User: The target is a DUF3263 domain-containing protein from Gordonia.

Target sequence: MDASETRPPGEADAPGAHLSDDDRAIIDLSKRHYRTADAHAEAVRTELGLSVVDYFRELNRLVDDPEALAYSPIVVKRLRRNKLR

Starting antibody Fv, each chain numbered sequentially: VH: DVQLQESGPSLVKPSQTLSLTCSVTGDSISSPRWSWIRKFPGNRLEYMGYVSSDGSTNYNPSLKSRISITRDTSKNQYYLDLNSVTTEDTATYYCANFRLRYWGQGTLVTVSA VL: DIVLTQSPATLSVTPGNSVSLSCRASQSIRDRLHWYQQKSHESPRLLIKYADDRASGIPSRFRGRGRGTRFRLSINSVETEDFGMYFCQQSKTNFKTFGGGTKLEIK

Model: The structures and binding effects here all come from a model, with nothing measured in the lab.

User: The first round changes light Arg32 to Leu, in CDR-L1. What happens?

Model: Computed binding goes down sharply. Arg32 forms a salt bridge with target Asp23, which neutral leucine cannot replace, and the variant has no reliable pose. The positive charge probably matters, so arginine stays.

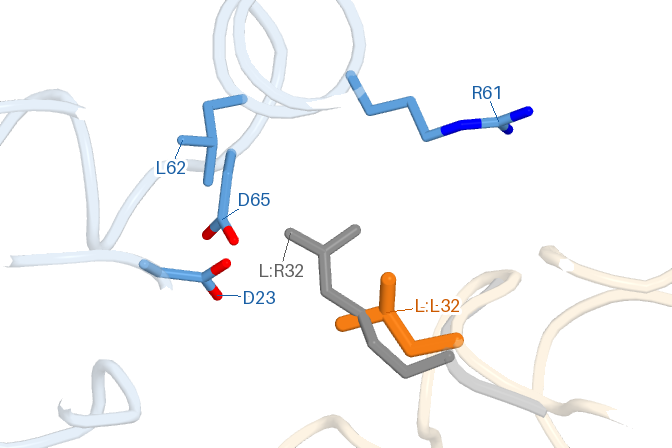
Light Arg32 to Leu, overlaid on the earlier pose near target Asp23 and Asp65, with the old side chain gray, the new one orange and target residues blue. These views use one predicted model apiece and draw its polar contacts as dashes; the text counts only contacts that most of the models share.

User: What about heavy Ser30 to Thr, in CDR-H1?

Model: It is predicted to be tolerated. Serine only grazes target Thr46, while threonine, one methyl group larger, rests against it. That brings no clear gain, and serine remains.

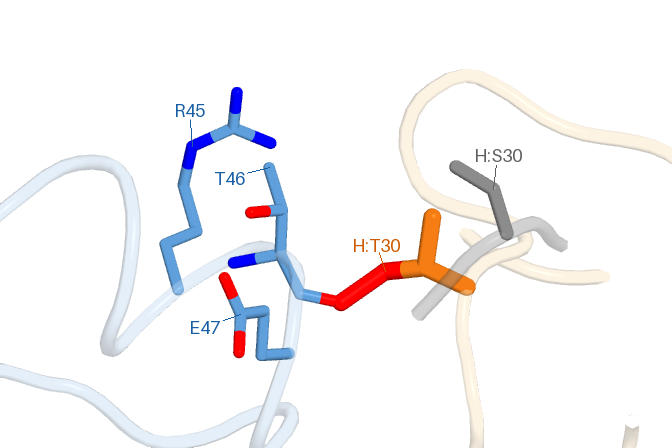
Heavy Ser30 to Thr, with target Arg45, Thr46 and Glu47.

User: And light Arg30 to Asn, in CDR-L1?

Model: This is predicted to be very damaging and is dropped. Arg30 lies against target Asp65 and pairs with its charge. Asparagine is shorter and neutral, which may explain why the complex cannot be placed with confidence.

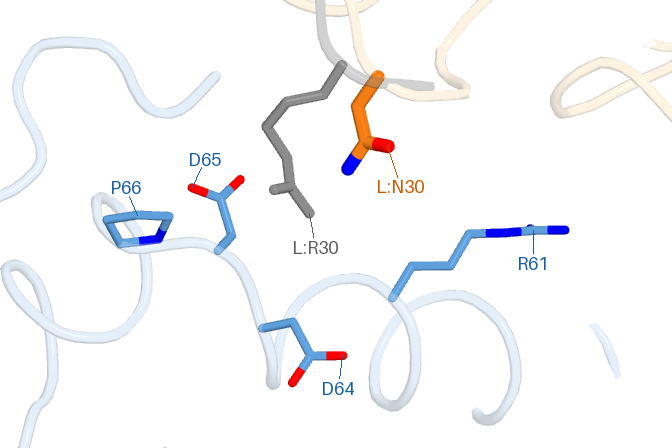
Light Arg30 to Asn, with target Arg61, Asp64 and Asp65.

User: How does light Tyr50 to Ile fare, in CDR-L2?

Model: Computed binding hardly moves. Tyrosine hydrogen-bonds to target Glu58 and sits against both Glu58 and Arg61. Isoleucine loses that bond but keeps the packing and adds a backbone hydrogen bond to Arg61, while heavy Phe98 gains contact with target Asp21. The ring seems dispensable, though the substitution is not adopted.

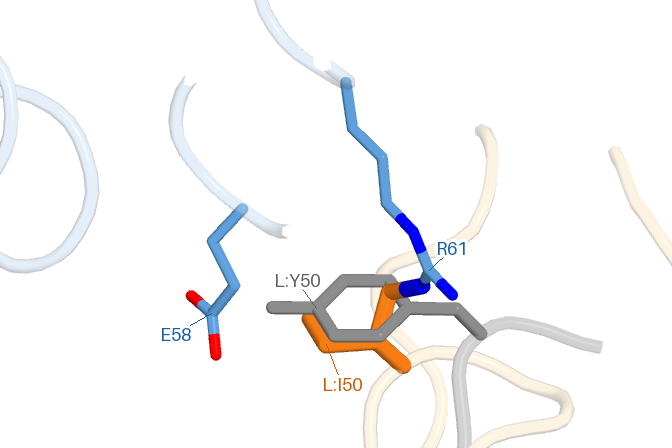
Light Tyr50 to Ile, with target Glu58 and Arg61.

User: Next is light Asp31 to Trp, in CDR-L1.

Model: Computed binding goes down steeply. Asp31 makes a salt bridge with target Arg61, and tryptophan leaves no dependable pose. Lost charge, added bulk or both could be responsible. Aspartate is kept.

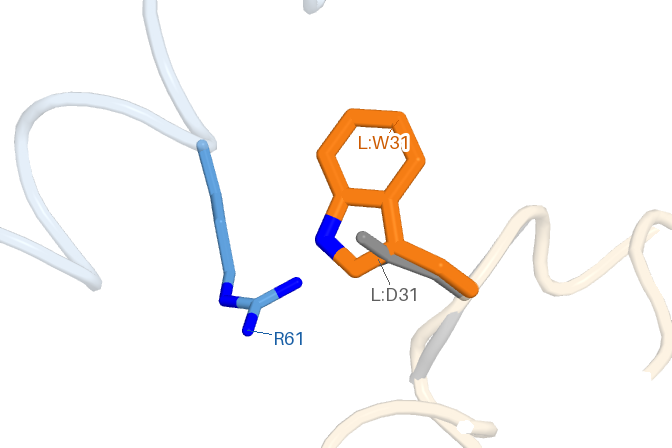
Light Asp31 to Trp, overlaid on the earlier pose beside target Arg61.

User: What does light Thr93 to Leu do, in CDR-L3?

Model: It is predicted to be highly damaging, so threonine stays. Thr93 merely brushes target Ser20, yet with leucine the binding arrangement becomes uncertain. So faint a contact does not explain the loss.

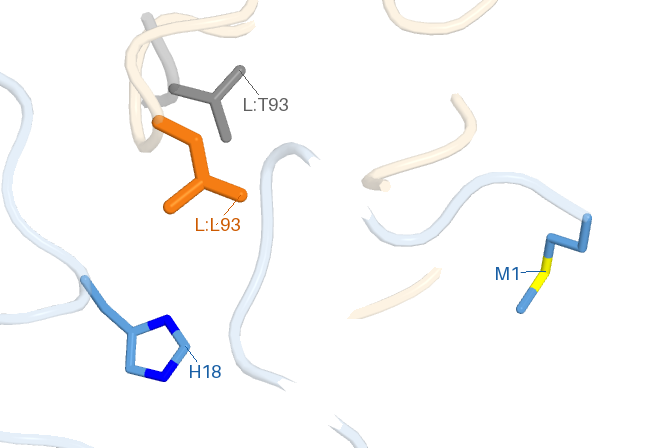
Light Thr93 to Leu, with target Met1 and His18.

User: And heavy Pro32 to Glu, in CDR-H1?

Model: Computed binding goes far down, and the substitution is discarded. Proline rests on target Glu47, whereas the variant finds no convincing pose. Glutamate may be repelled by Glu47, and the loop may also need proline's rigidity.

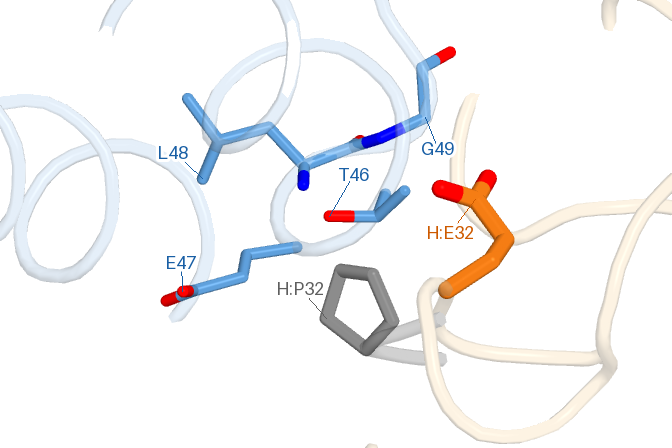
Heavy Pro32 to Glu, overlaid on the earlier pose near target Glu47 and Leu48.

User: What about light Asn94 to Asp, in CDR-L3?

Model: This one is predicted to be tolerated. Asparagine nestles against target Asp21, hydrogen-bonding to its backbone and side chain. Aspartate keeps the packing and backbone bond, but trades the other bond for a close approach of like charges. Heavy Arg33 shifts from target Asp21 to Asp22, and heavy Arg99 loses its packing on target Asp22 and its salt bridge with Glu58. Asparagine is retained.

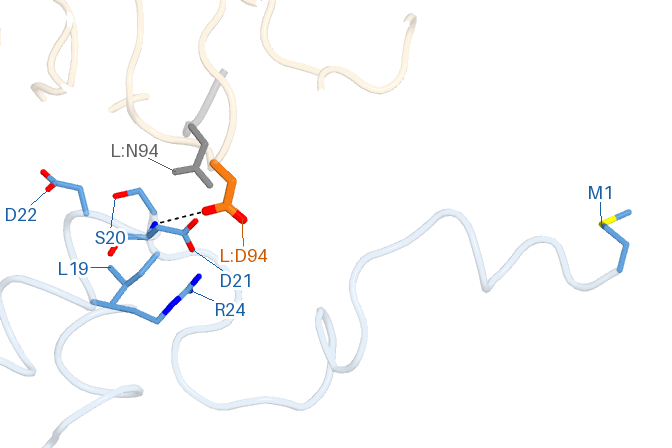
Light Asn94 to Asp, with target Ser20, Asp21 and Asp22.

User: And light Asn94 to Met?

Model: Here computed binding goes down heavily, and no trustworthy pose emerges. Methionine is longer and lacks the polar group that asparagine and aspartate offer target Asp21. The position appears to need a compact hydrogen-bonding side chain, so Asn94 stays.

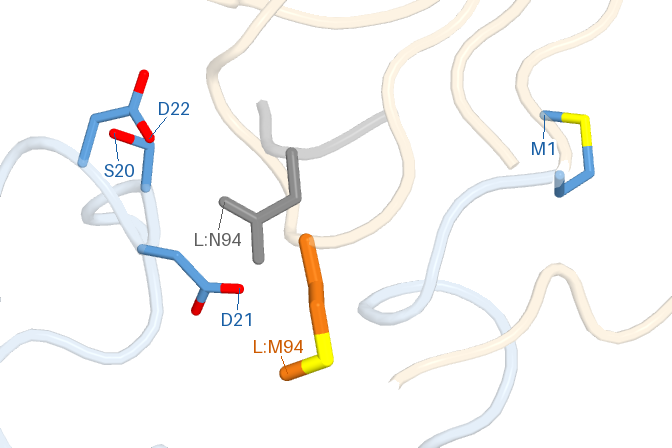
Light Asn94 to Met, with target Met1, Ser20 and Asp21.

User: How about heavy Asn58 to Met, in CDR-H2?

Model: The substitution is predicted to be severely damaging and is set aside. Asn58 has no consistent contact with the target, so the contacts cannot say why methionine leaves the pose unresolved.

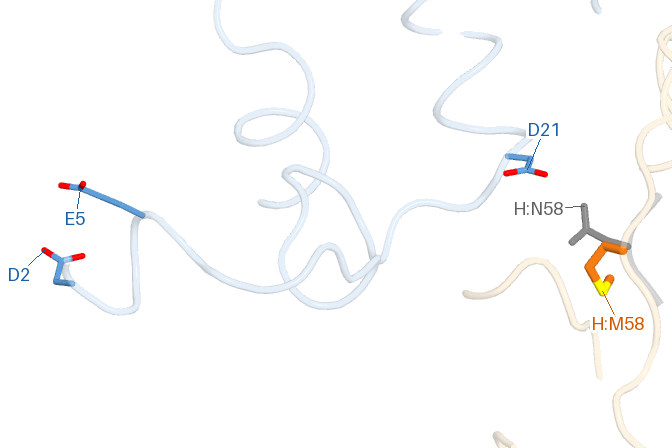
Heavy Asn58 to Met, with target Asp2, Glu5 and Asp21.

User: What follows from heavy Arg99 to Glu, in CDR-H3?

Model: Computed binding goes down drastically. Arg99 forms salt bridges with target Asp22 and Glu58, lies against Asp22 and Leu50, and hydrogen-bonds to the Leu48 backbone. Reversing its charge probably turns attraction into repulsion, and no reliable pose remains. The starting design is still the best design so far.

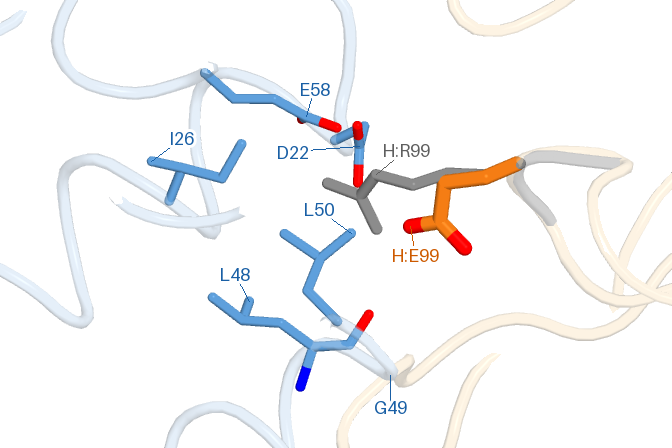
Heavy Arg99 to Glu, overlaid on the earlier pose near target Asp22, Leu48, Leu50 and Glu58.

User: And its neighbor, heavy Phe98 to Gly?

Model: Computed binding goes up, making this the best design so far. Phenylalanine presses on target Asp22; glycine scarcely reaches it, and heavy Arg33 now settles against that aspartate. Removing the ring may make room for a partner better suited to a negative charge.

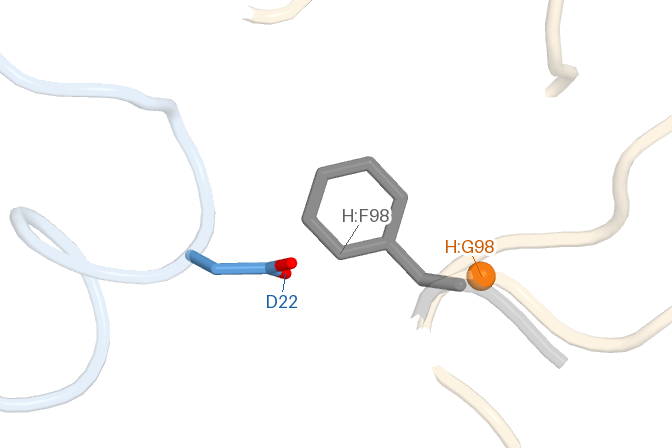
Heavy Phe98 to Gly, with target Asp22.

User: With Gly98 in place, what does heavy Asn58 to Tyr do?

Model: It is predicted to be tolerated, without earning a place. Asparagine's faint touch on target Asp21 disappears, as does the salt bridge from heavy Arg99 to target Asp22. Since tyrosine is accepted here, bulk alone is unlikely to explain the methionine result, although the background now differs.

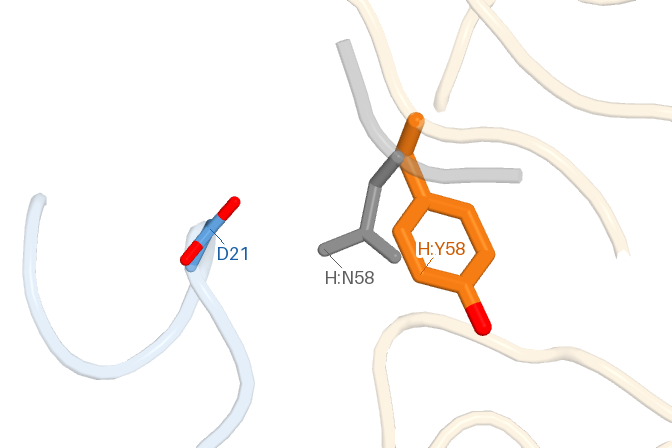
Heavy Asn58 to Tyr, with target Asp21.

User: The next round combines light Ser91 to Asn and light Thr93 to Gly, both in CDR-L3.

Model: Together they are predicted to be damaging, and neither is kept. Both positions skim target Ser20 before and after, and Gly93 also grazes target His18 and Leu19. These light contacts do not account for the decline, and neither substitution can be blamed individually.

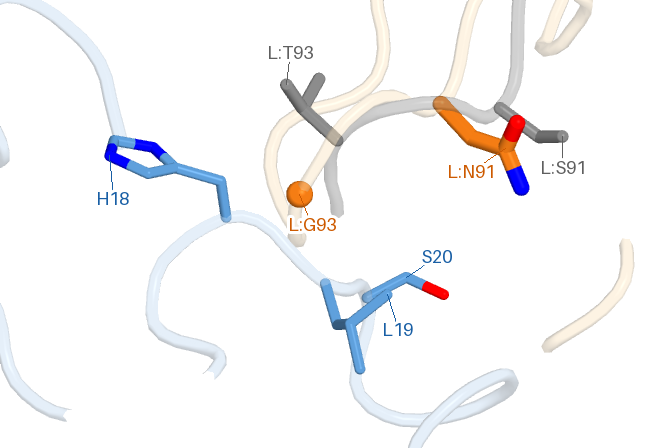
Light Ser91 to Asn and light Thr93 to Gly, with target His18, Leu19 and Ser20.

User: What about heavy Arg33 to Met, in CDR-H1, together with light Tyr50 to Asn?

Model: The pair is predicted to be advantageous and joins Gly98 in the best design so far. Met33 keeps arginine's packing on target Asp21 and Asp22 but gives up its salt bridge with Asp22, so that charge pair appears dispensable. Asn50 no longer lies against target Glu58 but still hydrogen-bonds to it, keeps its contact with Arg61 and adds a backbone hydrogen bond there.

Elsewhere, heavy Tyr50 gains packing on target Asp21, and light Lys49 on target Asp54. Heavy Arg99 swaps its salt bridge with target Asp22 for a bond to that residue's backbone. The credit cannot be divided between the two substitutions.

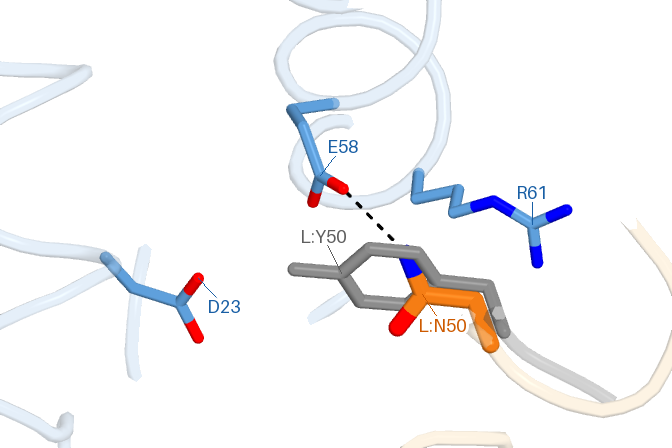
Light Tyr50 to Asn, with target Asp23, Glu58 and Arg61.

User: And heavy Ser31 to Met, in CDR-H1?

Model: Computed binding goes up, and the substitution is kept. Serine hardly reaches target Thr46 and Glu47, while methionine lies against Leu48 and Gly49, an uncharged patch that plausibly suits a long nonpolar side chain. Heavy Asp27 gains packing and a salt bridge with target Arg45, and heavy Ser28 bonds to the Arg45 backbone. These gains seem to outweigh the packing lost between heavy Tyr50 and target Asp21, and between heavy Arg99 and target Leu50.

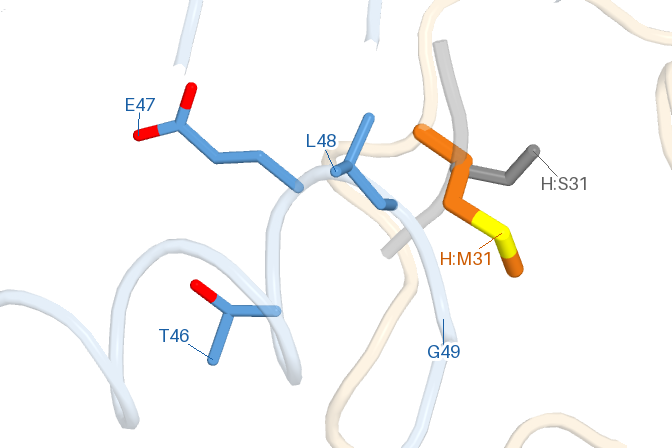
Heavy Ser31 to Met, with target Thr46, Glu47, Leu48 and Gly49.

User: Which design is best overall?

Model: The one carrying heavy Ser31 to Met, Arg33 to Met and Phe98 to Gly, plus light Tyr50 to Asn. Its computed binding is far above the starting design's, and its interface is modelled with confidence.

Its sequence: VH: DVQLQESGPSLVKPSQTLSLTCSVTGDSISMPMWSWIRKFPGNRLEYMGYVSSDGSTNYNPSLKSRISITRDTSKNQYYLDLNSVTTEDTATYYCANGRLRYWGQGTLVTVSA VL: DIVLTQSPATLSVTPGNSVSLSCRASQSIRDRLHWYQQKSHESPRLLIKNADDRASGIPSRFRGRGRGTRFRLSINSVETEDFGMYFCQQSKTNFKTFGGGTKLEIK

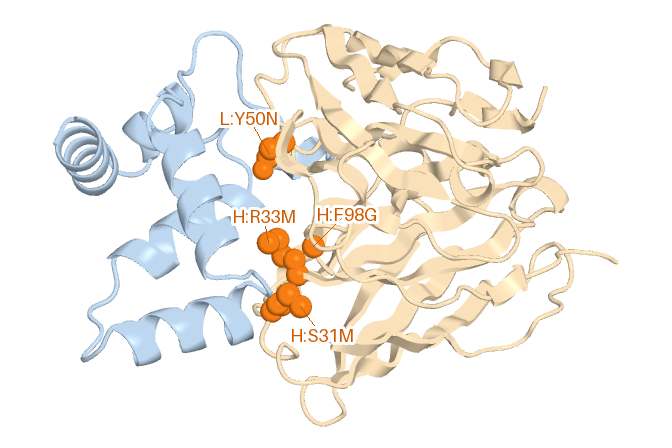
The whole final complex, with the target pale blue, the binder pale orange and side chains that differ from the start as orange spheres.

User: What does this target want from a binder?

Model: The predictions favor matched charges along CDR-L1: arginines at light 30 and 32 facing target Asp65 and Asp23, and aspartate at light 31 facing target Arg61. They also favor arginine at heavy 99 beside target Asp22, and a compact polar residue at light 94 against target Asp21. Further salt bridges, not probed by substitution, link light Lys49, Asp52, Asp53 and Lys96 to target Asp54, Arg61, Arg57 and Asp22, respectively.

Around that core, they favor glycine over phenylalanine at heavy 98 and methionine at heavy 31, against target Leu48 and Gly49. Methionine at heavy 33 and asparagine at light 50 are supported as a pair.

The predictions argue against removing the CDR-L1 charges, putting glutamate at heavy 32 or 99, or placing methionine at light 94. Positions with little contact also need care, since leucine at light 93, methionine at heavy 58 and the combination of light Asn91 and Gly93 all lower computed binding.